# Reading the interface between a minibinder and RsfS

The starting design is a 70-residue, three-helix minibinder that lies across a sheet and neighbouring helical residues of the bacterial ribosomal silencing factor RsfS. Every structure and outcome here comes from a model's prediction, not from an experiment.

Target: MAKTSQLSSAEAAQRAAQAALDLKANDVVILNLKGVTDMADFFVIASGTSDTHVRAIAQNVMEDLDKLGVPVHHEEGVTQGRWALLDYVDFVVHVFHPTLRHFYQLERLWSDAEVVKVQPQDAPAGAQ

Starting design: MSEAEKLYEEFKKLIEEAINKDLKETQKRAESLFKRYQKALKKEGLPKEKFSRAVIILGKILIKVAKFKQ

This is the structural model for those sequences.
């Protein structure tokens, strides 16, 4: 079977959230936007503690997903570390400096969206 | 540089500057630039893949934030 050659957008969004958590990102959430907007199926939203931390989180997300065969389509703001936006077409990753996370409050813009819990990526290892 | 390319670059610059500025003024300018860019893109037949989708998404979010905070 094709092991990791094909991930669903939901699975890839979860892996992006985990990559952010691996770098100690704060307030990591996933919004399910299906039926709410046509921008994407999911937003993955995370905060860093500084511009350097935001940049590192965004870079780790891109590296981890690229290793899984999910390369980023377009990116903006990674170098500046204020609002890094990683466009994966079916989902979008947002990594914010903490002041901007509070200011923009993207969750409120789509209050109809389901907040999806970030699932730990530990089930395959030792779960059996 | 084509008209679509010029409008995209103005839109991108406006969006990059807006993150920490008065969003209400930015929203009106961004909407005008985006509409003009879309018209020029259609007229010129340029592939939209030439332009960053991330910039477009960011701009749409900033416009929505500005409207929400009114």
């Amino acid at each position: 079977m094709a092991k990791t050659s094909q991930l669903s957008s939901a699975e890839a969004a979860q892996r992006a959230a985990q990559a952010a958590l691996d770098l100690k990102a704060n307030d990591v959430v996933i919004l399910n936007l299906k039926g709410v907007t046509d921008m994407a199926d999911f937003f993955v939203i995370a905060s860093g503690t500084s511009d350097t931390h935001v940049r590192a989180i965004a870079q780790n997300v891109m590296e981890d997903l690229d290793k899984l065969g999910v390369p980023v389509h377009h990116e903006e703001g990674v170098t500046q570390g204020r609002w890094a936006l990683l466009d994966y077409v079916d989902f979008v990753v947002h990594v914010f400096h903490p002041t901007l996370r509070h200011f923009y409050q993207l969750e409120r813009l789509w209050s109809d969206a389901e907040v999806v819990k970030v699932q730990p990526q530990d089930a395959p290892a030792g779960a059996q | 540089m084509s008209e679509a390319e010029k409008l995209y670059e103005e839109f991108k610059k406006l969006i990059e500057e807006a993150i920490n500025k008065d969003l209400k003024e930015t929203q009106k300018r961004a909407e005008s630039l985006f509409k003009r860019y879309q018209k020029a893109l259609k007229k010129e037949g340029l592939p939209k893949e030439k332009f960053s989708r991330a910039v477009i998404i960011l701009g749409k979010i900033l416009i929505k934030v500005a409207k929400f905070k009114q």

The binder's helix 3 makes most of the contact. At one end, its Arg53 pairs with target Asp87. In the middle, binder Ile57, Leu58 and Ile61 cover a hydrophobic patch of target Met39, Phe43, Trp83 and Leu85. The far end meets target Phe103, Tyr104 and Leu109. Each variant mutates the current lead, the best binder so far, and is compared with it.

## Along helix 3 and its surroundings

What does Leu23→Ile + Val55→Glu do? Leu23, in helix 2, has no lasting target contact, while Val55, in helix 3, rests against target Glu76.

Prediction: The variant is less likely to bind, by the model. Ile23 reaches target Phe103 and Tyr104, but Glu55 puts a negative charge beside target Glu76. Repulsion is a plausible cost, though neither mutation is tested alone.

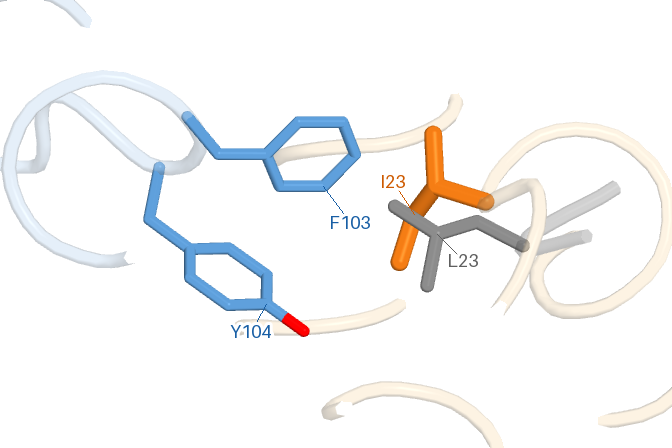
Leu23→Ile near target Phe103 and Tyr104, with the old side chain gray, the new one orange and target residues blue. Dashes in these pictures mark polar contacts in a single prediction; some don't hold up in repeat predictions, and the text doesn't count them.

How about Asn20→Asp + Arg53→Tyr? Asn20, in the loop after helix 1, grazes target Arg82. Arg53 forms its salt bridge with target Asp87 and hydrogen-bonds to target His74 and Val89.

Prediction: Modelled affinity falls sharply, and the binder cannot be placed with confidence. Tyrosine has no positive charge to offer the aspartate, which may be part of the cause.

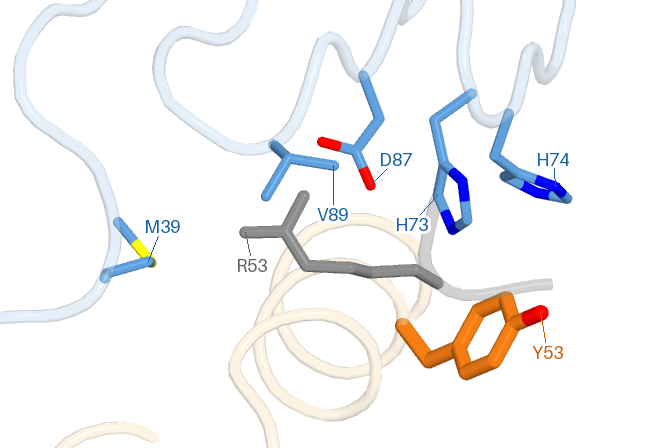
Arg53→Tyr with target Met39, His73, His74, Asp87 and Val89.

What follows from Ala18→Val + Ile57→Phe? Ala18, in helix 1, just brushes target Tyr104, and Ile57 lies on target Leu85.

Prediction: The pair is expected to hurt badly, and no reliable pose emerges. Both mutations add bulk, so crowding at either site is possible.

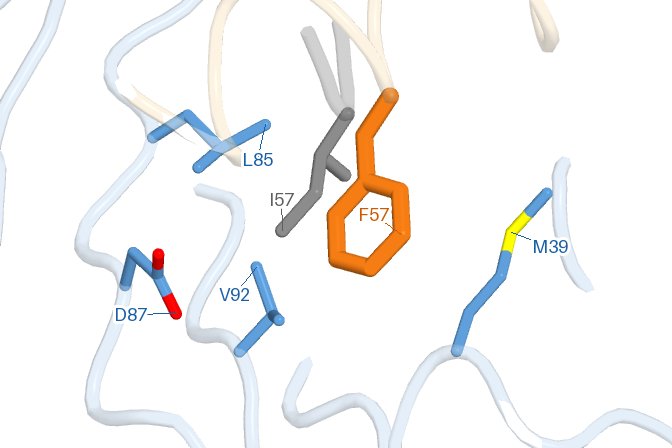
Ile57→Phe among target Met39, Leu85, Asp87 and Val92.

How does Lys12→Glu + Phe68→His fare? Lys12, in helix 1, lightly touches target Glu76, while Phe68, near the end of helix 3, leans on target Leu109.

Prediction: By the model, binding is far less likely, with no dependable placement. Glutamate may repel target Glu76, and the smaller, more polar histidine may cover a leucine poorly.

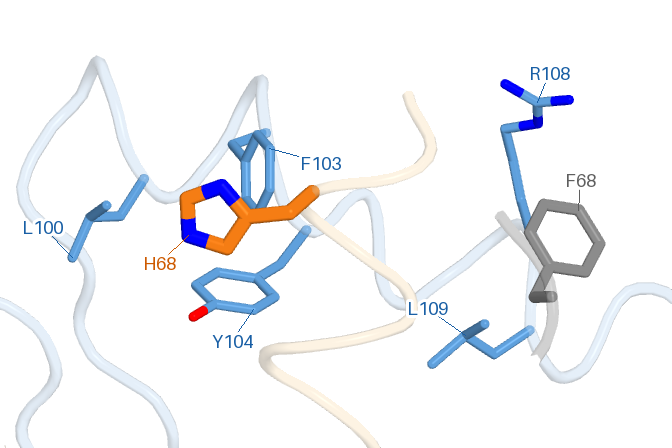
Phe68→His overlaid on the lead's pose, near target Phe103, Tyr104, Arg108 and Leu109.

What happens with Arg53→Lys + Lys60→Ala? Arg53 holds target Asp87 and Val89, and Lys60, two turns along, lies against target Met39.

Prediction: Computed affinity falls steeply, leaving the pose uncertain. Lysine keeps the charge but lacks arginine's broad array of hydrogen-bond donors, and alanine is probably too short to reach the methionine. Either could matter.

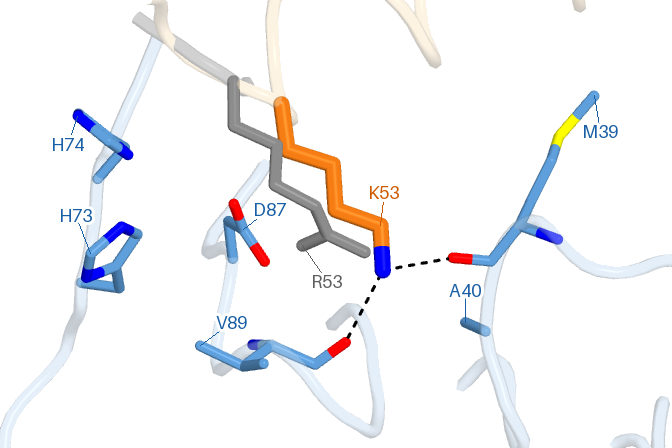
Arg53→Lys beside target Met39, His74, Asp87 and Val89.

And Leu23→Lys + Ile61→Lys? Leu23 has no regular partner on the target, whereas Ile61 nestles among target Met39, Phe43 and Trp83.

Prediction: These mutations are expected to hurt greatly, and the model settles on no convincing complex. Burying a charge in the hydrophobic patch is a likely penalty, although Lys23 may contribute.

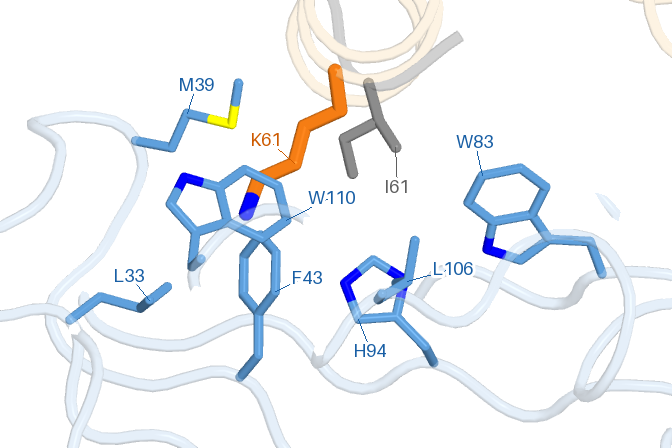
Ile61→Lys overlaid on the lead's pose, among target Met39, Phe43, Trp83 and Leu106.

What does the single mutation Ile15→Tyr do? Ile15 sits in helix 1, without a steady target contact.

Prediction: The variant is much less likely to bind, by the model, and has no trustworthy pose. The contacts do not explain this; the larger ring may disturb how helix 1 packs.

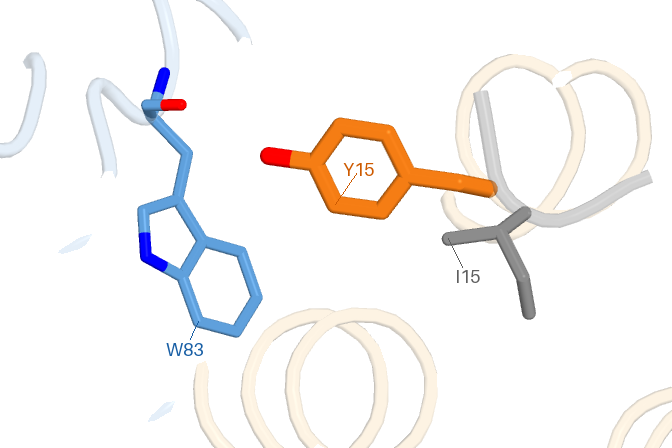
Ile15→Tyr overlaid on the lead's pose, near target Trp83.

Where does Ala54→His + Ile61→Phe take the design? Ala54, in helix 3, lies close against target His74, Glu75 and Glu76, and Ile61 meets target Met39, Phe43 and Trp83.

Prediction: Expected affinity falls a long way, with no clear docking arrangement. Rings at these close-fitting positions might hold helix 3 off the sheet.

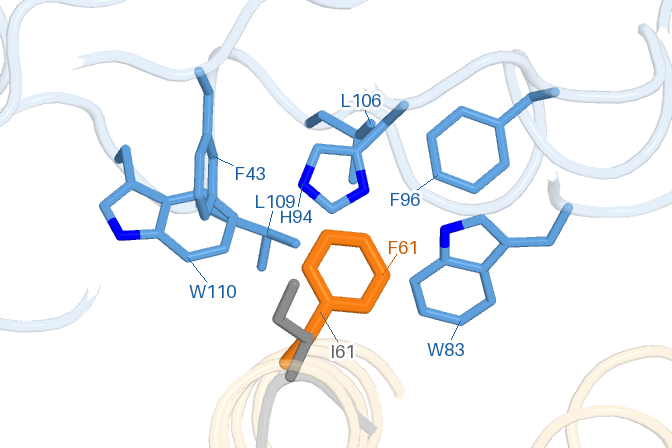
Ile61→Phe with target Phe43, Trp83, His94, Leu106 and Trp110.

## Helices 1 and 2 and the loop between them

What comes of Phe34→Leu + Tyr37→Phe? Both residues belong to helix 2, and neither keeps contact with the target.

Prediction: The pair is expected to help, and this variant becomes the current lead. The new side chains make no steady target contact either, so the effect seems indirect. A smaller side chain and the loss of a hydroxyl might let the binder's helices fit together better.

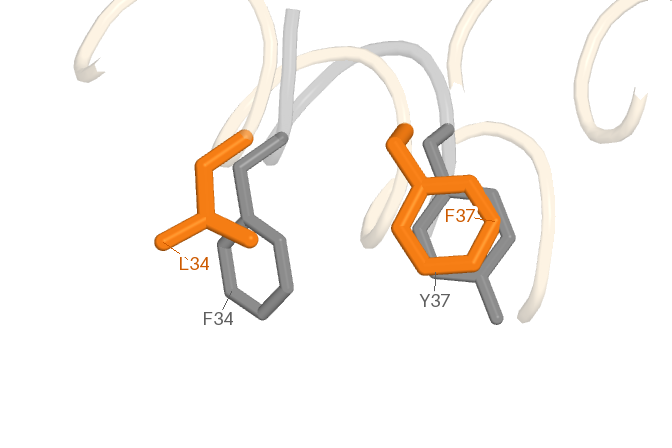
Phe34→Leu + Tyr37→Phe, with no target residue close enough to draw.

What does Ile15→Tyr + Leu23→Pro do to this lead? Neither original residue consistently touches the target.

Prediction: Binding becomes far less likely, by the model, and no pose is convincing. Tyr15 is a suspect, given its earlier result, and the proline's share cannot be separated.

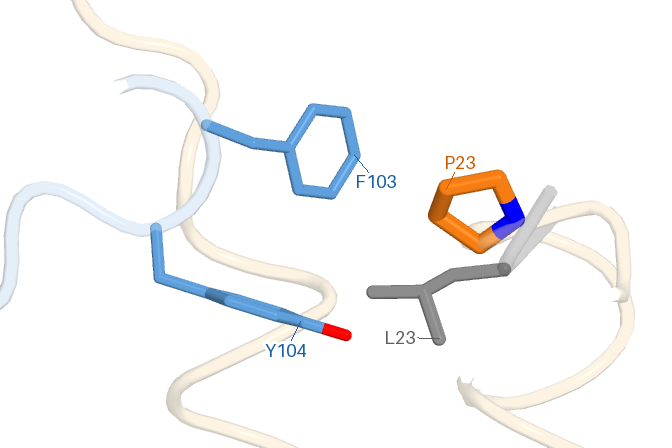
Leu23→Pro overlaid on the lead's pose, near target Phe103 and Tyr104.

What about Ile15→Tyr alone, on the lead carrying Leu34 and Phe37? Ile15 still has no stable target partner.

Prediction: Modelled affinity falls heavily, again without a reliable complex. Tyr15 is therefore enough to cause a large predicted loss without the proline.

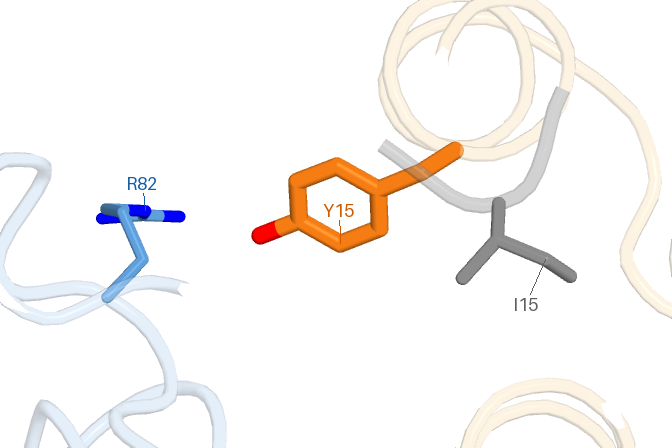
Ile15→Tyr overlaid on the lead's pose, near target Arg82.

How does the loop respond to Ile19→Tyr? In the current lead, Ile19 only skims target Arg82, Trp83, Leu100 and Tyr104.

Prediction: Computed affinity rises, and Tyr19 is carried forward. Its ring settles against target Thr99 and Phe103, plausibly replacing glancing contacts with firmer packing. Helix 1 also meets target Glu76 differently: binder Tyr8 hydrogen-bonds to it, binder Lys12 touches it, and the like charge of binder Glu16 is no longer close. These gains apparently outweigh lost hydrogen bonds to target Arg82 and His74.

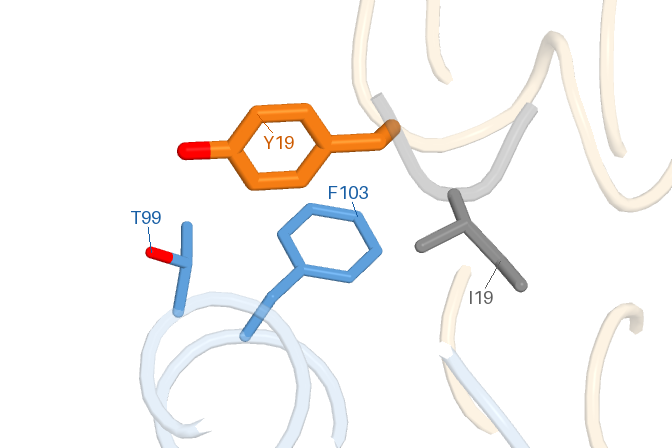
Ile19→Tyr with the binders superimposed, beside target Thr99 and Phe103.

With Tyr19 in place, what does Ile15→Tyr do? Ile15 now rests on target Trp83.

Prediction: The mutation is expected to hurt severely. The binder shifts, Tyr15 finds no lasting contact, and binder Val65 leaves target Leu109. The ring probably cannot fit where isoleucine does.

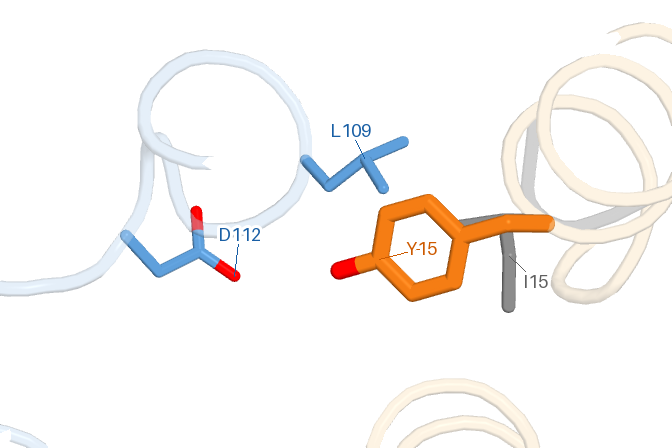
Ile15→Tyr with the binders superimposed, near target Leu109 and Asp112.

## The two ends of helix 3

What is the effect of Val65→Trp? Val65 sits among target Phe103, Tyr104 and Leu109.

Prediction: By the model, this variant is much less likely to bind. Trp65 touches the same residues, but binder Tyr19 loses target Phe103, and binder Lys12 and Phe51 lose target Glu76 and His74, respectively. The bulky indole may unsettle the wider fit.

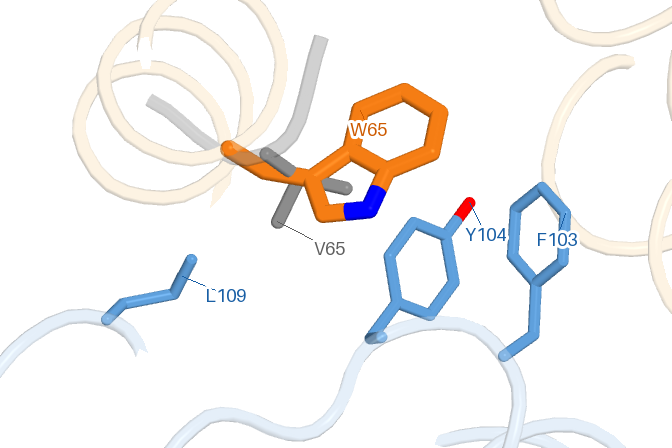
Val65→Trp against target Phe103, Tyr104 and Leu109.

How does Ile15→Tyr + Val65→Ala compare? Ile15 contacts target Trp83, and Val65 contacts target Phe103, Tyr104 and Leu109.

Prediction: Expected affinity falls sharply. Tyr15 stays on target Trp83 and hydrogen-bonds to its backbone, while Ala65 no longer reaches target Phe103. That lost packing may cost something, but Tyr15 alone does similar predicted damage, so alanine's effect remains open.

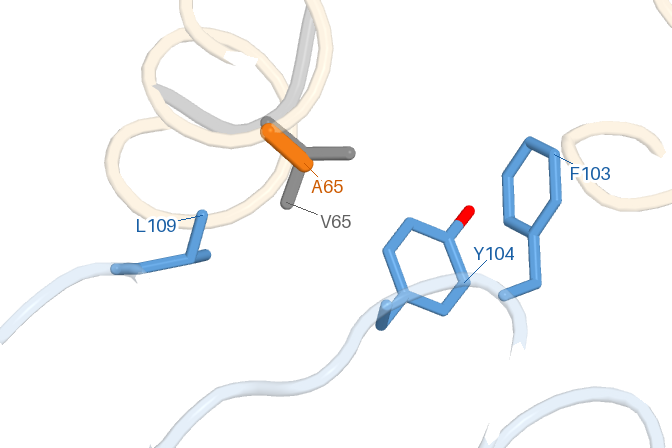
Val65→Ala beside target Phe103, Tyr104 and Leu109.

What does Arg53→Tyr do by itself? Here Arg53 forms a salt bridge with target Asp87 and hydrogen-bonds to the backbones of target Met39 and Val89.

Prediction: It is expected to hurt. Tyr53 retains only packing against target Val89, which suggests that arginine's charge and hydrogen bonds are what this site rewards.

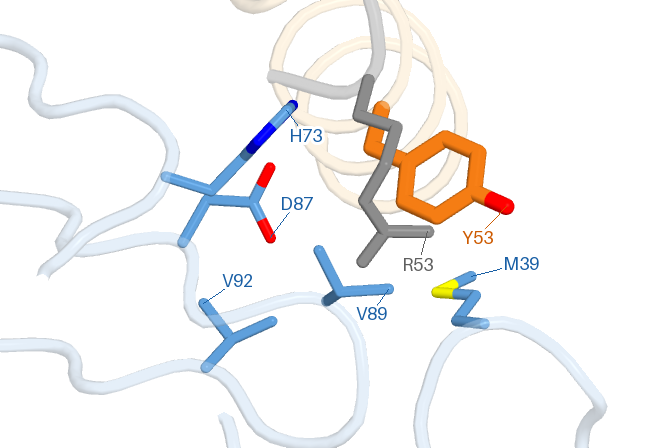
Arg53→Tyr near target Met39, His73, Asp87, Val89 and Val92.

## Around the target's Trp83, Phe103 and Tyr104

What happens with Tyr19→Pro + Leu23→Pro? Tyr19 lies against target Thr99 and Phe103, and Leu23 now touches that phenylalanine too.

Prediction: The variant is more likely to bind, by the model, and takes over as the current lead. Pro19 keeps contact with target Phe103, while Pro23 has no steady partner. Binder Ile15 gains packing and a backbone hydrogen bond with target Tyr104, and binder Glu16 now leans on target Arg82. Prolines restrict the backbone and often suit turns and helix starts, so together they may hold helix 1 in a better position.

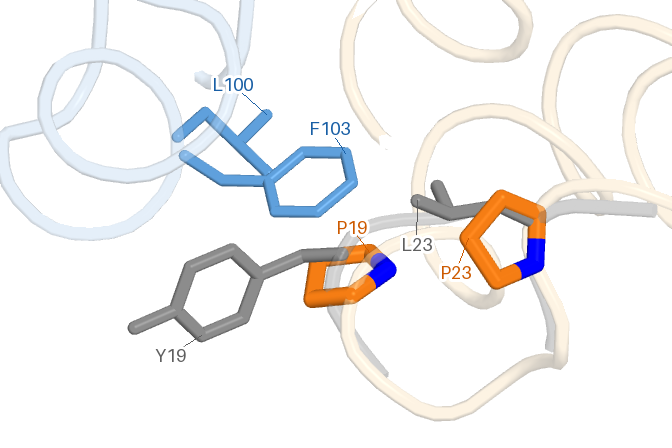
Tyr19→Pro + Leu23→Pro with the binders superimposed, near target Leu100 and Phe103.

How does this lead take Ile15→Tyr + Phe51→Leu? Ile15 touches target Trp83 and Tyr104, and Phe51, early in helix 3, rests on target Glu76.

Prediction: Modelled affinity falls steeply. The pose moves, Tyr15 keeps target Trp83 and the backbone hydrogen bond but loses packing with target Tyr104, and Leu51 merely grazes target His74. The salt bridge from binder Glu16 to target Arg82 also breaks. An oversized residue 15 is again a plausible contributor.

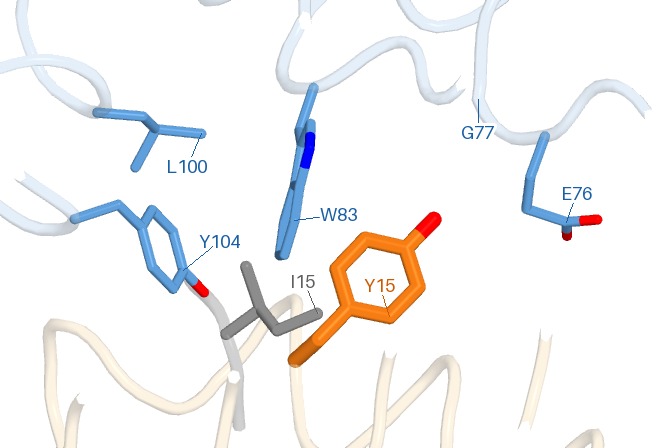
Ile15→Tyr with target Glu76, Gly77, Trp83, Leu100 and Tyr104.

What results from Ile15→Ala + Ala54→Gln? Ile15 lies against target Trp83 and Tyr104, while Ala54 only brushes target His74, Glu76 and Leu85.

Prediction: The combination is expected to hurt greatly. Gln54 meets target His74 and hydrogen-bonds to target Asp87, and new salt bridges appear elsewhere. However, Ala15 no longer packs against target Tyr104, and binder Lys50 and Phe51 lose their hold on the sheet. The added polar contacts seem not to repay the lost packing, though either mutation could be responsible.

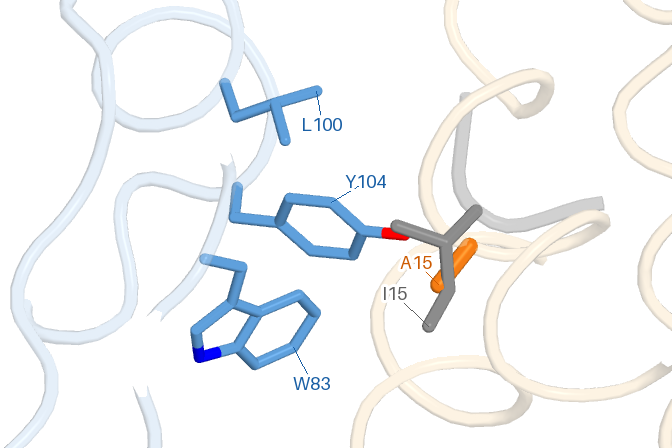
Ile15→Ala beside target Trp83, Leu100 and Tyr104.

## The whole interface

The best design of the series differs from the start by Ile19→Pro + Leu23→Pro + Phe34→Leu + Tyr37→Phe. By the model, it is far more likely to bind than the starting design, and its interface is predicted with confidence.

Final design: MSEAEKLYEEFKKLIEEAPNKDPKETQKRAESLLKRFQKALKKEGLPKEKFSRAVIILGKILIKVAKFKQ

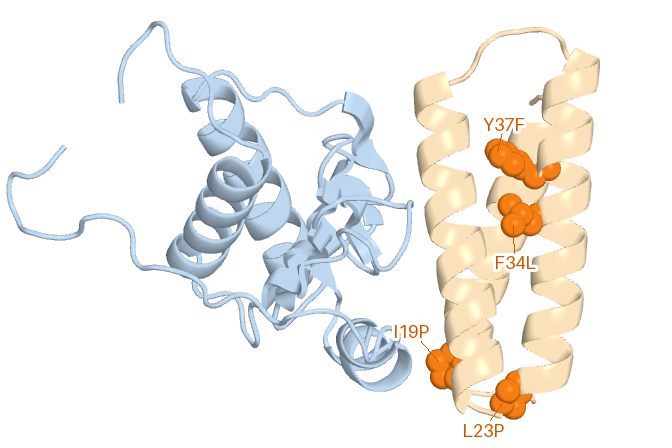
The final complex, with the target pale blue, the binder pale orange and side chains that differ from the start as orange spheres.

What, then, does RsfS want from a binder? The predictions favor a helix with a face of medium-sized hydrophobic side chains. Binder Ile57, Leu58 and Ile61 cover the patch around target Trp83 and Leu85, while binder Leu62, Val65 and Phe68 meet the region of target Phe103, Tyr104 and Leu109. From helix 1, an isoleucine at position 15 spans target Trp83 and Tyr104.

Polar partners line the rim: binder Arg53 for target Asp87, binder Tyr8 for target Glu76, and binder Glu16 for target Arg82. Single mutations support the choices at binder positions 15, 53 and 65; the others rest on modelled contacts or paired mutations. In the supporting framework, the predictions favor Pro19 with Pro23, and Leu34 with Phe37.

They argue against tyrosine at binder position 15 or 53 and tryptophan at 65. More tentatively, since the evidence comes from pairs, they disfavor an acid facing target Glu76, a charge at binder position 61, and extra bulk at binder positions 54, 57 and 61.